# Shaping an antibody against a Chryseobacterium ACT domain-containing protein

The starting design is an antibody Fv modelled against an ACT domain-containing protein from Chryseobacterium. Its heavy chain lies mainly across the target's strands, and its light chain mainly along a helix.

Target sequence: MKKEHKEYTITAYTEDCLGLISRINAIFSRRRISMVNFNMGPVETENIRKFVITIRETEESVQKITRQMEKQVDILEVHYHRNPYFTAIEHAS

Starting design: VH: QVQLQESGPGLVAPSQSLSITCTVSGFSHPLLIINWVRQPPGKGLEWLGMIELSGEPFYNSALKSRLSISKDNSKSQVFLKMNSLHTDDTARYYCARNEHLSMAYWGQGTTVTVSS VL: DIVLTQSPASLSASVGETVTITCRASGNVFDFLAWYQQKQGKSPQLLVYYADKLADGVPSRFSGSGSGTQYSLKINSLQPDDFGSYYCQHSGEPYTFGGGTKLEIK

Predicted structure:
Amino acid sequence: MKKEHKEYTITAYTEDCLGLISRINAIFSRRRISMVNFNMGPVETENIRKFVITIRETEESVQKITRQMEKQVDILEVHYHRNPYFTAIEHAS
Amino acid sequence: QVQLQESGPGLVAPSQSLSITCTVSGFSHPLLIINWVRQPPGKGLEWLGMIELSGEPFYNSALKSRLSISKDNSKSQVFLKMNSLHTDDTARYYCARNEHLSMAYWGQGTTVTVSS
Amino acid sequence: DIVLTQSPASLSASVGETVTITCRASGNVFDFLAWYQQKQGKSPQLLVYYADKLADGVPSRFSGSGSGTQYSLKINSLQPDDFGSYYCQHSGEPYTFGGGTKLEIK
């Protein structure tokens, strides 16, 4: 039975600190999840970075990743949303 | 002392718009994820949408065409606008701030009555 | 979207009793489930997050449990202040609430 993968964006806001990119990347690499897109940039609030990470996965996977990220001491907030414009494609993984 | 406080119009006519302001204070980062939730009289809770730190809003899909959520970080305020009101939009409207992906802090709510 | 079905819709109990309120999800919500208490005329208050973690200041006589599609809120040794409405909530996307359970004094 094929699992339906959808496109999800995980958005996280962090205080700028050493090693954060590596720790975030490890969450995905340990799960062997390829990122469709990874973006980090500033926001108008000083010393805060916005991470925007796009993956194509099951919602279960996205929820586990989101909870794992929320546990990081430097993460101020994290959430995910499904891309409503992505046409759902069955994926045999 | 953390606090969220809603301010709204009270009475609004059908087909008009409502605007509600949520003022947030007492947090290091007051406007981390802020949600809007409503509750019609005698009924349950309905999530309307949320806005994240950068100002990107996310909406309940059933109401998306009528909703607009925005914020002003300098005033620590979040705004809800709902267009094309019906009488069944009569409800108490709350704002709530997340912690642990859950609505940990709630305002007292403001009642909006949609009536001619 | 996940639909949450709470049962019972209303419940009468006496002070000192233990009650359990259930929340059934239309799909797996894992540990993205919260419980809220709403006393008459008041704002909701968070009781439980991540299915079984008590929010700050919540008495230990409240407990959450469950997994997958079945979740419960248990209230041991009911106090007079515990009467009101209880809502479960899926804290994934989008946020959805259960229909509520009204807990009344017998």

Antibody residues are marked heavy or light and numbered sequentially along each chain; unmarked residues are the target's. CDR-H1 and CDR-H2 cover Y13, L76, E77 and H79, while CDR-H3, CDR-L1 and CDR-L2 meet the helical face from E60 to E70.

Every structure and binding change here is computed, and none is confirmed by measurement. Each variant is compared with the reference, the best design so far, and its mutations are kept only where stated.

## Variant 1

If heavy L32G and light Y50D are made, does binding suffer?

Result: Yes, predicted binding suffers greatly. In the reference, heavy L32 rests against L76 and E77, and light Y50 lies on R67 and hydrogen-bonds to E70. The variant cannot be placed reliably, but glycine probably leaves a gap, and aspartate may repel E70.

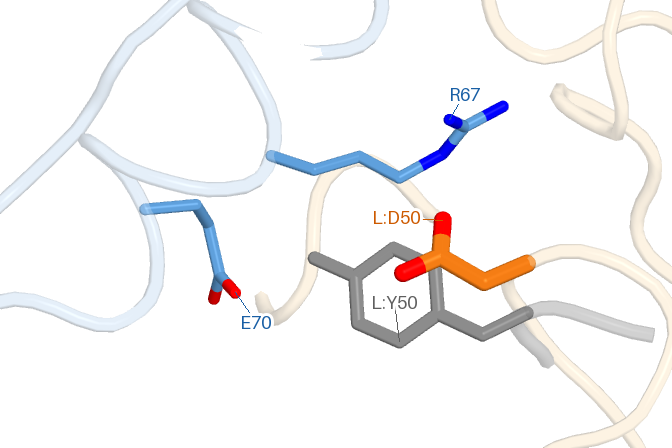
Light Y50D beside R67 and E70, with the old side chain gray, the new one orange and target residues blue. Each close-up shows one of several predicted models, with close polar atoms joined by dashes; some don't hold up in repeat predictions, and the text doesn't count them.

## Variant 2

With heavy L32F and heavy F58L, does the antibody hold on more firmly?

Result: No, far less firmly, by prediction. The mutations enlarge the CDR-H1 side chain at L76 and E77 and remove the CDR-H2 ring that meets H79 and H81. No dependable structure emerges, though the loss suggests that hydrophobicity alone is not enough.

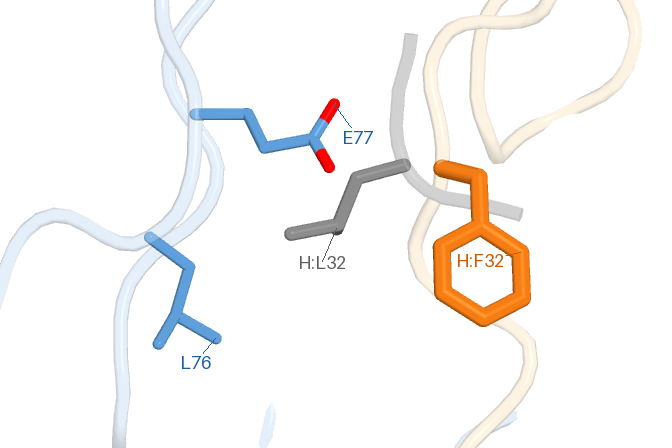
Heavy L32F beside L76 and E77.

## Variant 3

Which way does binding move with heavy H29Y and light K53E?

Result: Upward; predicted binding improves. Heavy H29 in CDR-H1 touches only L76, whereas tyrosine also reaches T45 and I48 and hydrogen-bonds to E15. In CDR-L2, light K53 holds a positive charge near R67, and glutamate turns that into salt bridges with R67 and K71, although light D31 loses its bridge to R67. Either mutation could be responsible, and both join the reference.

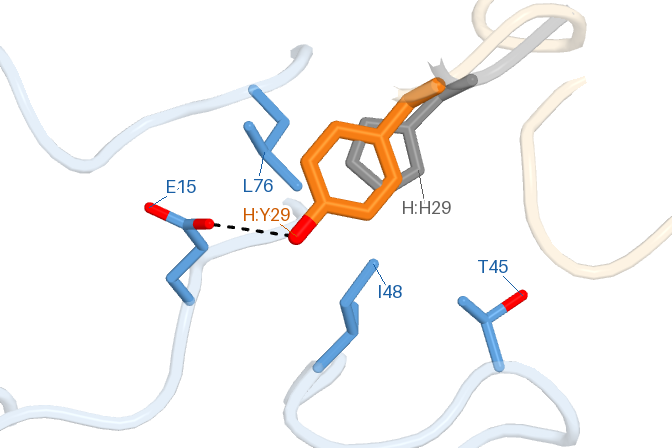
Heavy H29Y among E15, T45, I48 and L76.

## Variant 4

Do heavy M50E and light Y50W make binding tighter or looser?

Result: Looser, in the prediction. Heavy M50 in CDR-H2 contacts H79, while light Y50 meets R67, E70 and K71. The variant's placement is uncertain, but glutamate may be costly to bury, and tryptophan lacks tyrosine's hydroxyl for bonding to E70.

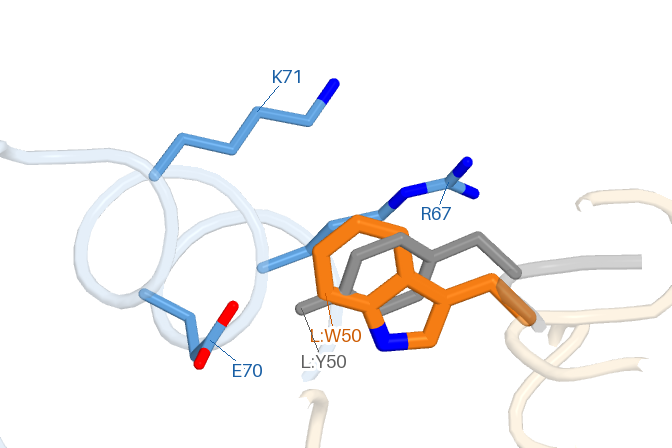
Light Y50W near R67, E70 and K71.

## Variant 5

Are heavy L101N and light F32W expected to increase affinity?

Result: Yes, an increase is expected. Heavy L101 in CDR-H3 only grazes T66 and V78, whereas asparagine's amide hydrogen-bonds to the V78 backbone. In CDR-L1, the larger tryptophan ring keeps Q63 and R67 and adds T66 and Y80, spanning helix and strand. Heavy E52 also gains a salt bridge with K50. Both mutations are carried forward, their separate effects unknown.

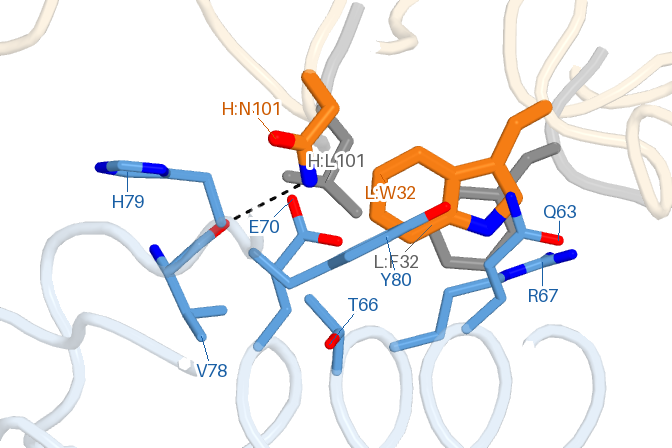
Light F32W and heavy L101N with Q63, T66, R67, V78 and Y80.

## Variant 6

Before heavy L53V and light F30K go on an order sheet, do they hurt binding?

Result: Yes, predicted binding suffers badly. Heavy L53 in CDR-H2 sits against Y13 and I48, and light F30 in CDR-L1 against E60 and Q63. Valine may fall short of its partners, while lysine might seem suited to E60, but without a trustworthy structure the cause stays open.

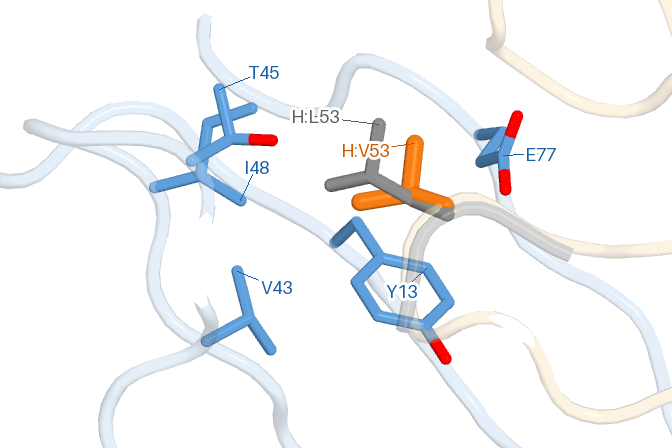
Heavy L53V near Y13, V43, T45 and I48.

## Variant 7

If heavy E52N and light Y50W are introduced, does binding suffer?

Result: Yes, modelled binding suffers. At heavy 52 in CDR-H2, asparagine keeps the hydrogen bond to Y13 and adds one to H79, but loses the K50 salt bridge. Light W50 covers R67, E70 and K71 without hydrogen-bonding to E70. Either lost polar contact could matter.

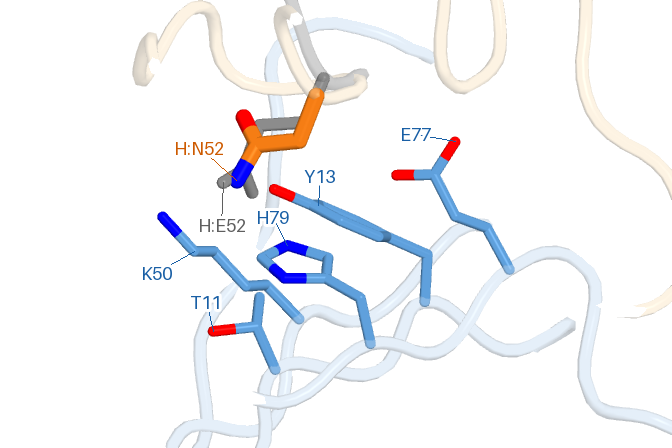
Heavy E52N among Y13, K50, E77 and H79.

## Variant 8

Would heavy E52I and light E53L give a firmer hold?

Result: No, a far weaker hold is predicted. Heavy I52 touches H79 but gives up Y13 and K50, and heavy S54 and heavy E56 also lose their bonds to K50. Light 53 only brushes R67 before and after, so the broken CDR-H2 network seems the likelier cause.

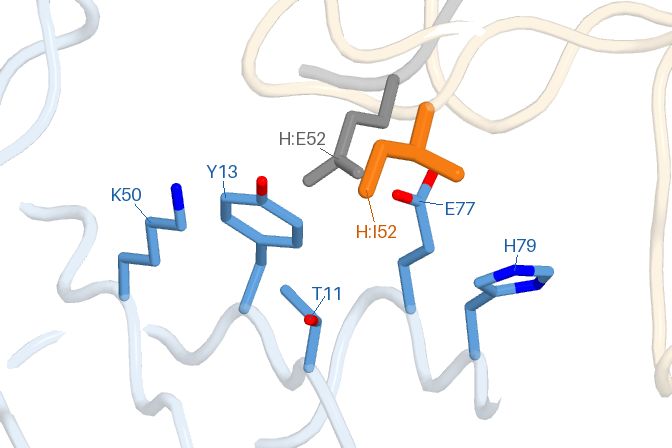
Heavy E52I among Y13, K50, E77 and H79.

## Variant 9

In which direction do heavy L53D and heavy F58I move binding?

Result: Steeply downward, by prediction. No reliable arrangement is found. Plausibly, aspartate is a poor substitute for leucine against the nonpolar surfaces of Y13 and I48, and isoleucine cannot copy the flat ring against H79.

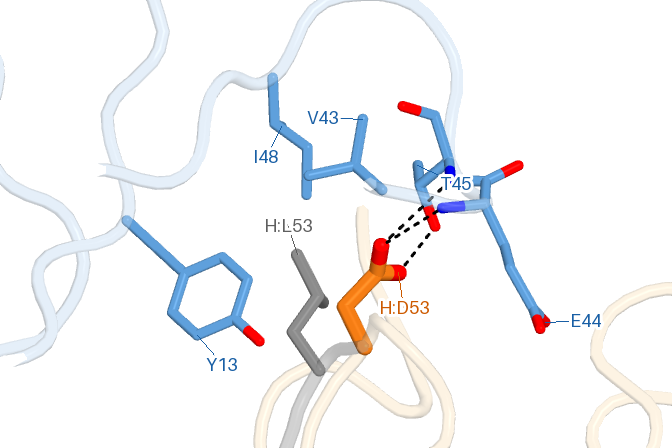
Heavy L53D near Y13, E44, T45 and I48.

## Variant 10

Does the variant with heavy L32D and light F30L bind more tightly or more loosely?

Result: More loosely, as modelled. Heavy D32 loses L76 and brings a negative charge up to E77, while neighbouring heavy I33 loses its backbone hydrogen bond to E77. Light L30 retains E60 and Q63, which points suspicion at the aspartate.

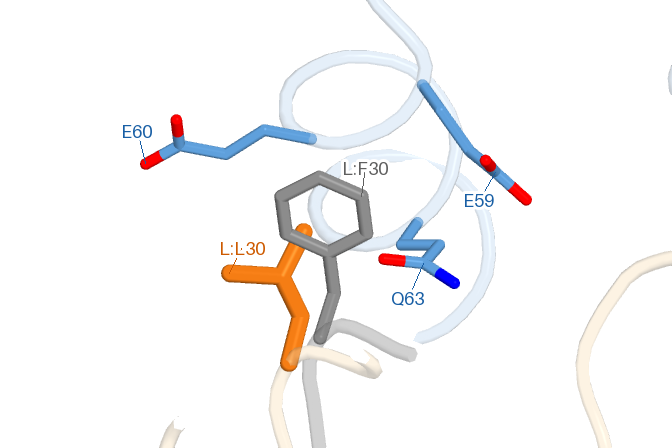
Light F30L beside E59, E60 and Q63.

## Variant 11

Should we expect higher affinity from heavy S28K and light F30R?

Result: Yes, a large increase is expected. Heavy S28 in CDR-H1 has no consistent partner, but lysine reaches E15 to form a salt bridge. Light R30 still lies along E60 and Q63, adding a salt bridge to E59 and a hydrogen bond to Q63. Both long, positive side chains appear to suit these acidic patches, and they enter the reference together.

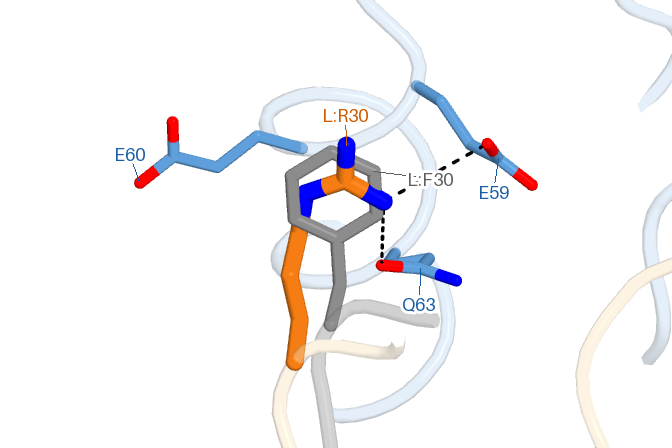
Light F30R beside E59, E60 and Q63.

## Variant 12

Suppose we order light W32R with light G92P: does that hurt binding?

Result: Yes, predicted binding suffers severely. Light R32 bonds to T66 and E70 but forfeits tryptophan's broad packing. Proline in CDR-L3 presses on Y80, which glycine hardly reaches, and light E93 loses its backbone hydrogen bond to Y80. The new contacts apparently cannot repay these losses.

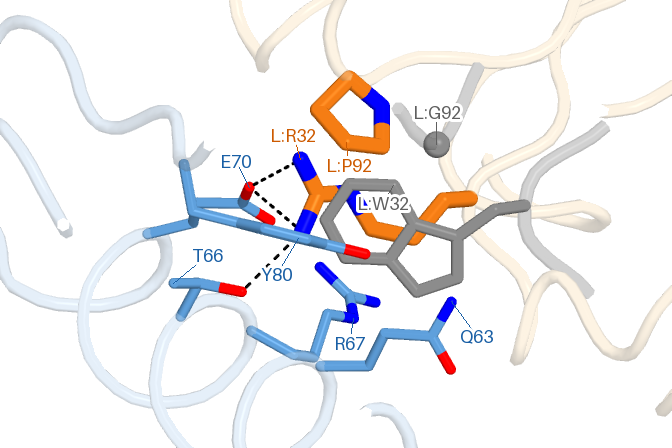
Light W32R and light G92P with Q63, T66, R67, E70 and Y80.

## Variant 13

If we make heavy L53Y and heavy N98K, does binding suffer?

Result: Yes, computed binding falls sharply. Heavy Y53 keeps Y13 and I48, adds V43 and hydrogen-bonds to T45. Heavy 98 in CDR-H3 merely trades a faint contact with E77 for one with H79. Heavy E56 loses its K50 salt bridge, but the contacts do not fully explain so large a fall.

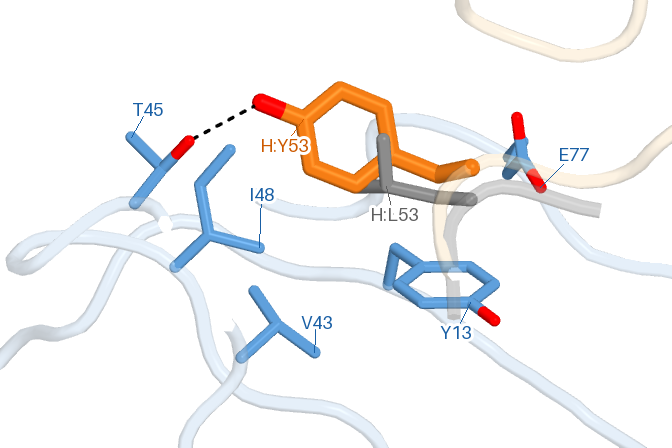
Heavy L53Y near Y13, V43, T45 and I48.

## Variant 14

Is the target held more firmly with heavy N101Y and light W32F?

Result: No, much less firmly, in the prediction. Heavy Y101 preserves the V78 backbone bond and adds packing, but light F32 loses T66 and R67. Heavy E52 and heavy E56 both lose their bridges to K50, suggesting that the disturbance spreads across the interface.

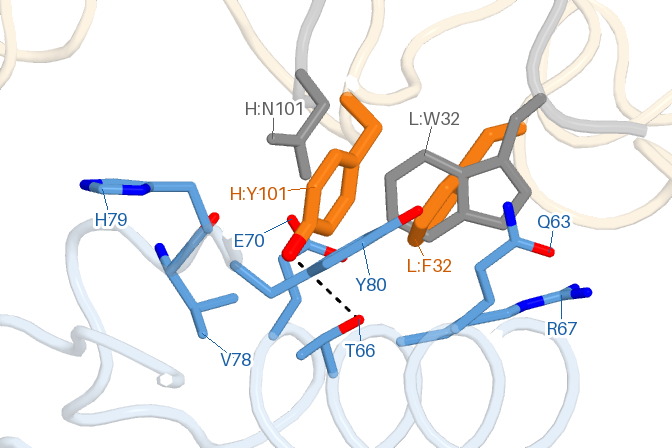
Heavy N101Y and light W32F with T66, R67, V78, H79 and Y80.

## Variant 15

For heavy L53W and light W32N, which way does binding go?

Result: Far downward, as computed. The variant has no convincing bound structure. Tryptophan may crowd the site at Y13 and I48, and asparagine is probably too small to stretch from Q63 and R67 to Y80.

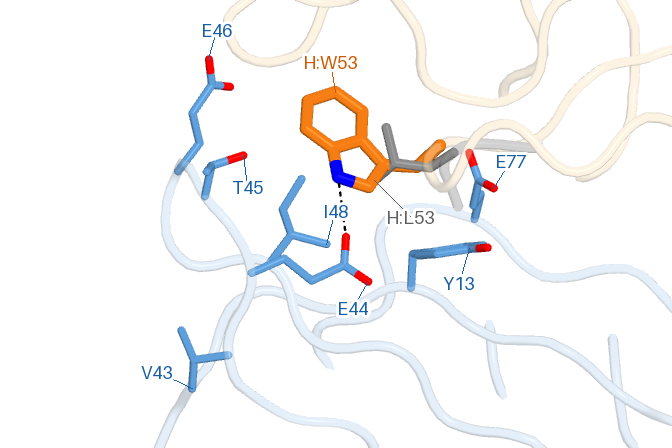
Heavy L53W near Y13, V43, T45 and I48.

## Variant 16

Is binding tighter or looser with light Y50L and light G92P?

Result: Much looser, by prediction. Light L50 scarcely reaches R67 or E70 and cannot supply tyrosine's hydrogen bond. Proline again meets Y80, while light W32 loses its packing there and light E93 its backbone bond. Proline's rigid ring may displace its neighbours.

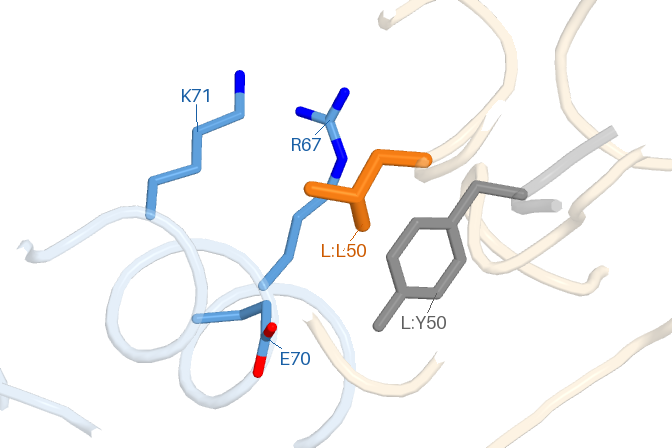
Light Y50L near R67, E70 and K71.

## Variant 17

Are light W32Y and light G92N likely to raise affinity?

Result: No, a large decrease is expected. Light Y32 hydrogen-bonds to T66 but loses R67, and light N92 bonds to the Y80 backbone. Meanwhile heavy I33 and heavy M50 leave H79, and heavy E52 loses its K50 bridge. The new bonds seem to come at the expense of the wider fit.

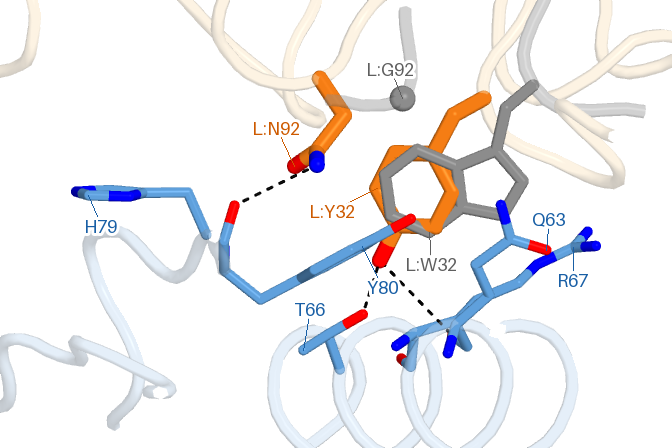
Light W32Y and light G92N with Q63, T66, R67, H79 and Y80.

## Variant 18

Before we order heavy E56Q and light Y50L, do they hurt binding?

Result: Yes, predicted binding suffers greatly. Neutral glutamine in CDR-H2 cannot keep the salt bridge with K50. Light L50 touches K71 but lets go of R67 and E70. Each chain loses a polar anchor, and either loss may contribute.

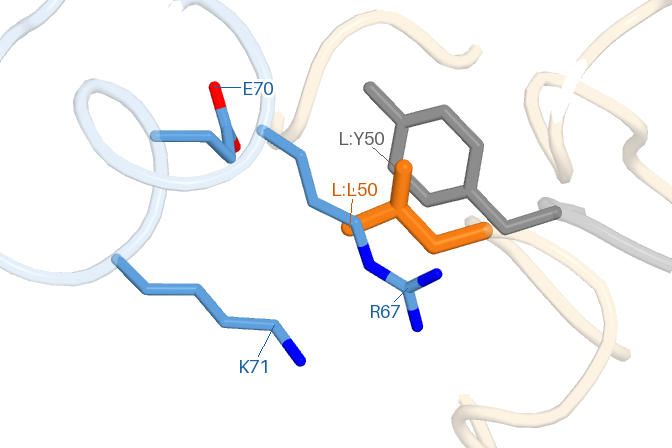
Light Y50L beside R67, E70 and K71.

## What this target wants

The best design is variant 11, predicted to bind far better than the start. It carries heavy S28K, H29Y and L101N, and light F30R, F32W and K53E.

Final design: VH: QVQLQESGPGLVAPSQSLSITCTVSGFKYPLLIINWVRQPPGKGLEWLGMIELSGEPFYNSALKSRLSISKDNSKSQVFLKMNSLHTDDTARYYCARNEHNSMAYWGQGTTVTVSS VL: DIVLTQSPASLSASVGETVTITCRASGNVRDWLAWYQQKQGKSPQLLVYYADELADGVPSRFSGSGSGTQYSLKINSLQPDDFGSYYCQHSGEPYTFGGGTKLEIK

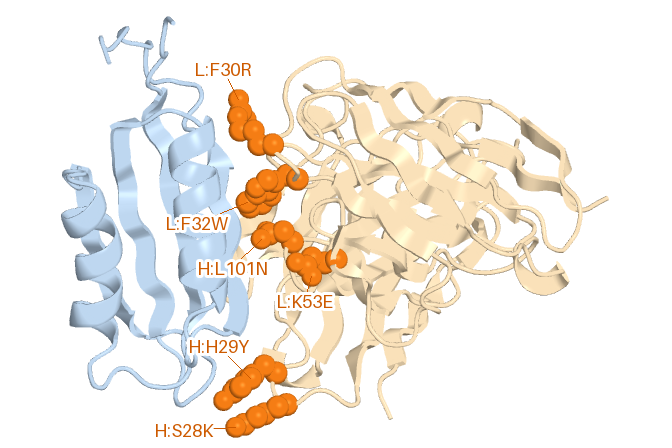
The final complex, with the target pale blue, the antibody pale orange and side chains that differ from the start as orange spheres.

Because the mutations come in pairs, preferences at single positions are inferences. At the acidic patches, the predictions favor lysine at heavy 28 for E15 and arginine at light 30 for E59. Around K50 and Y13, they favor the polar network of heavy E52, heavy S54 and heavy E56.

They also favor particular rings: heavy Y29 between E15 and L76, heavy F58 at H79 and H81, light W32 spanning the helix and Y80, and light Y50 bonding to E70. Leucine suits heavy 32 and heavy 53, while heavy I33, heavy N101 and light E93 fasten onto the strand from E77 to R82 through hydrogen bonds.

The predictions argue against an acid at heavy 32 beside E77, neutralizing the partners of K50, shrinking light W32, and replacing light Y50, light G92 or heavy L53. They favor new contacts that leave these anchors in place.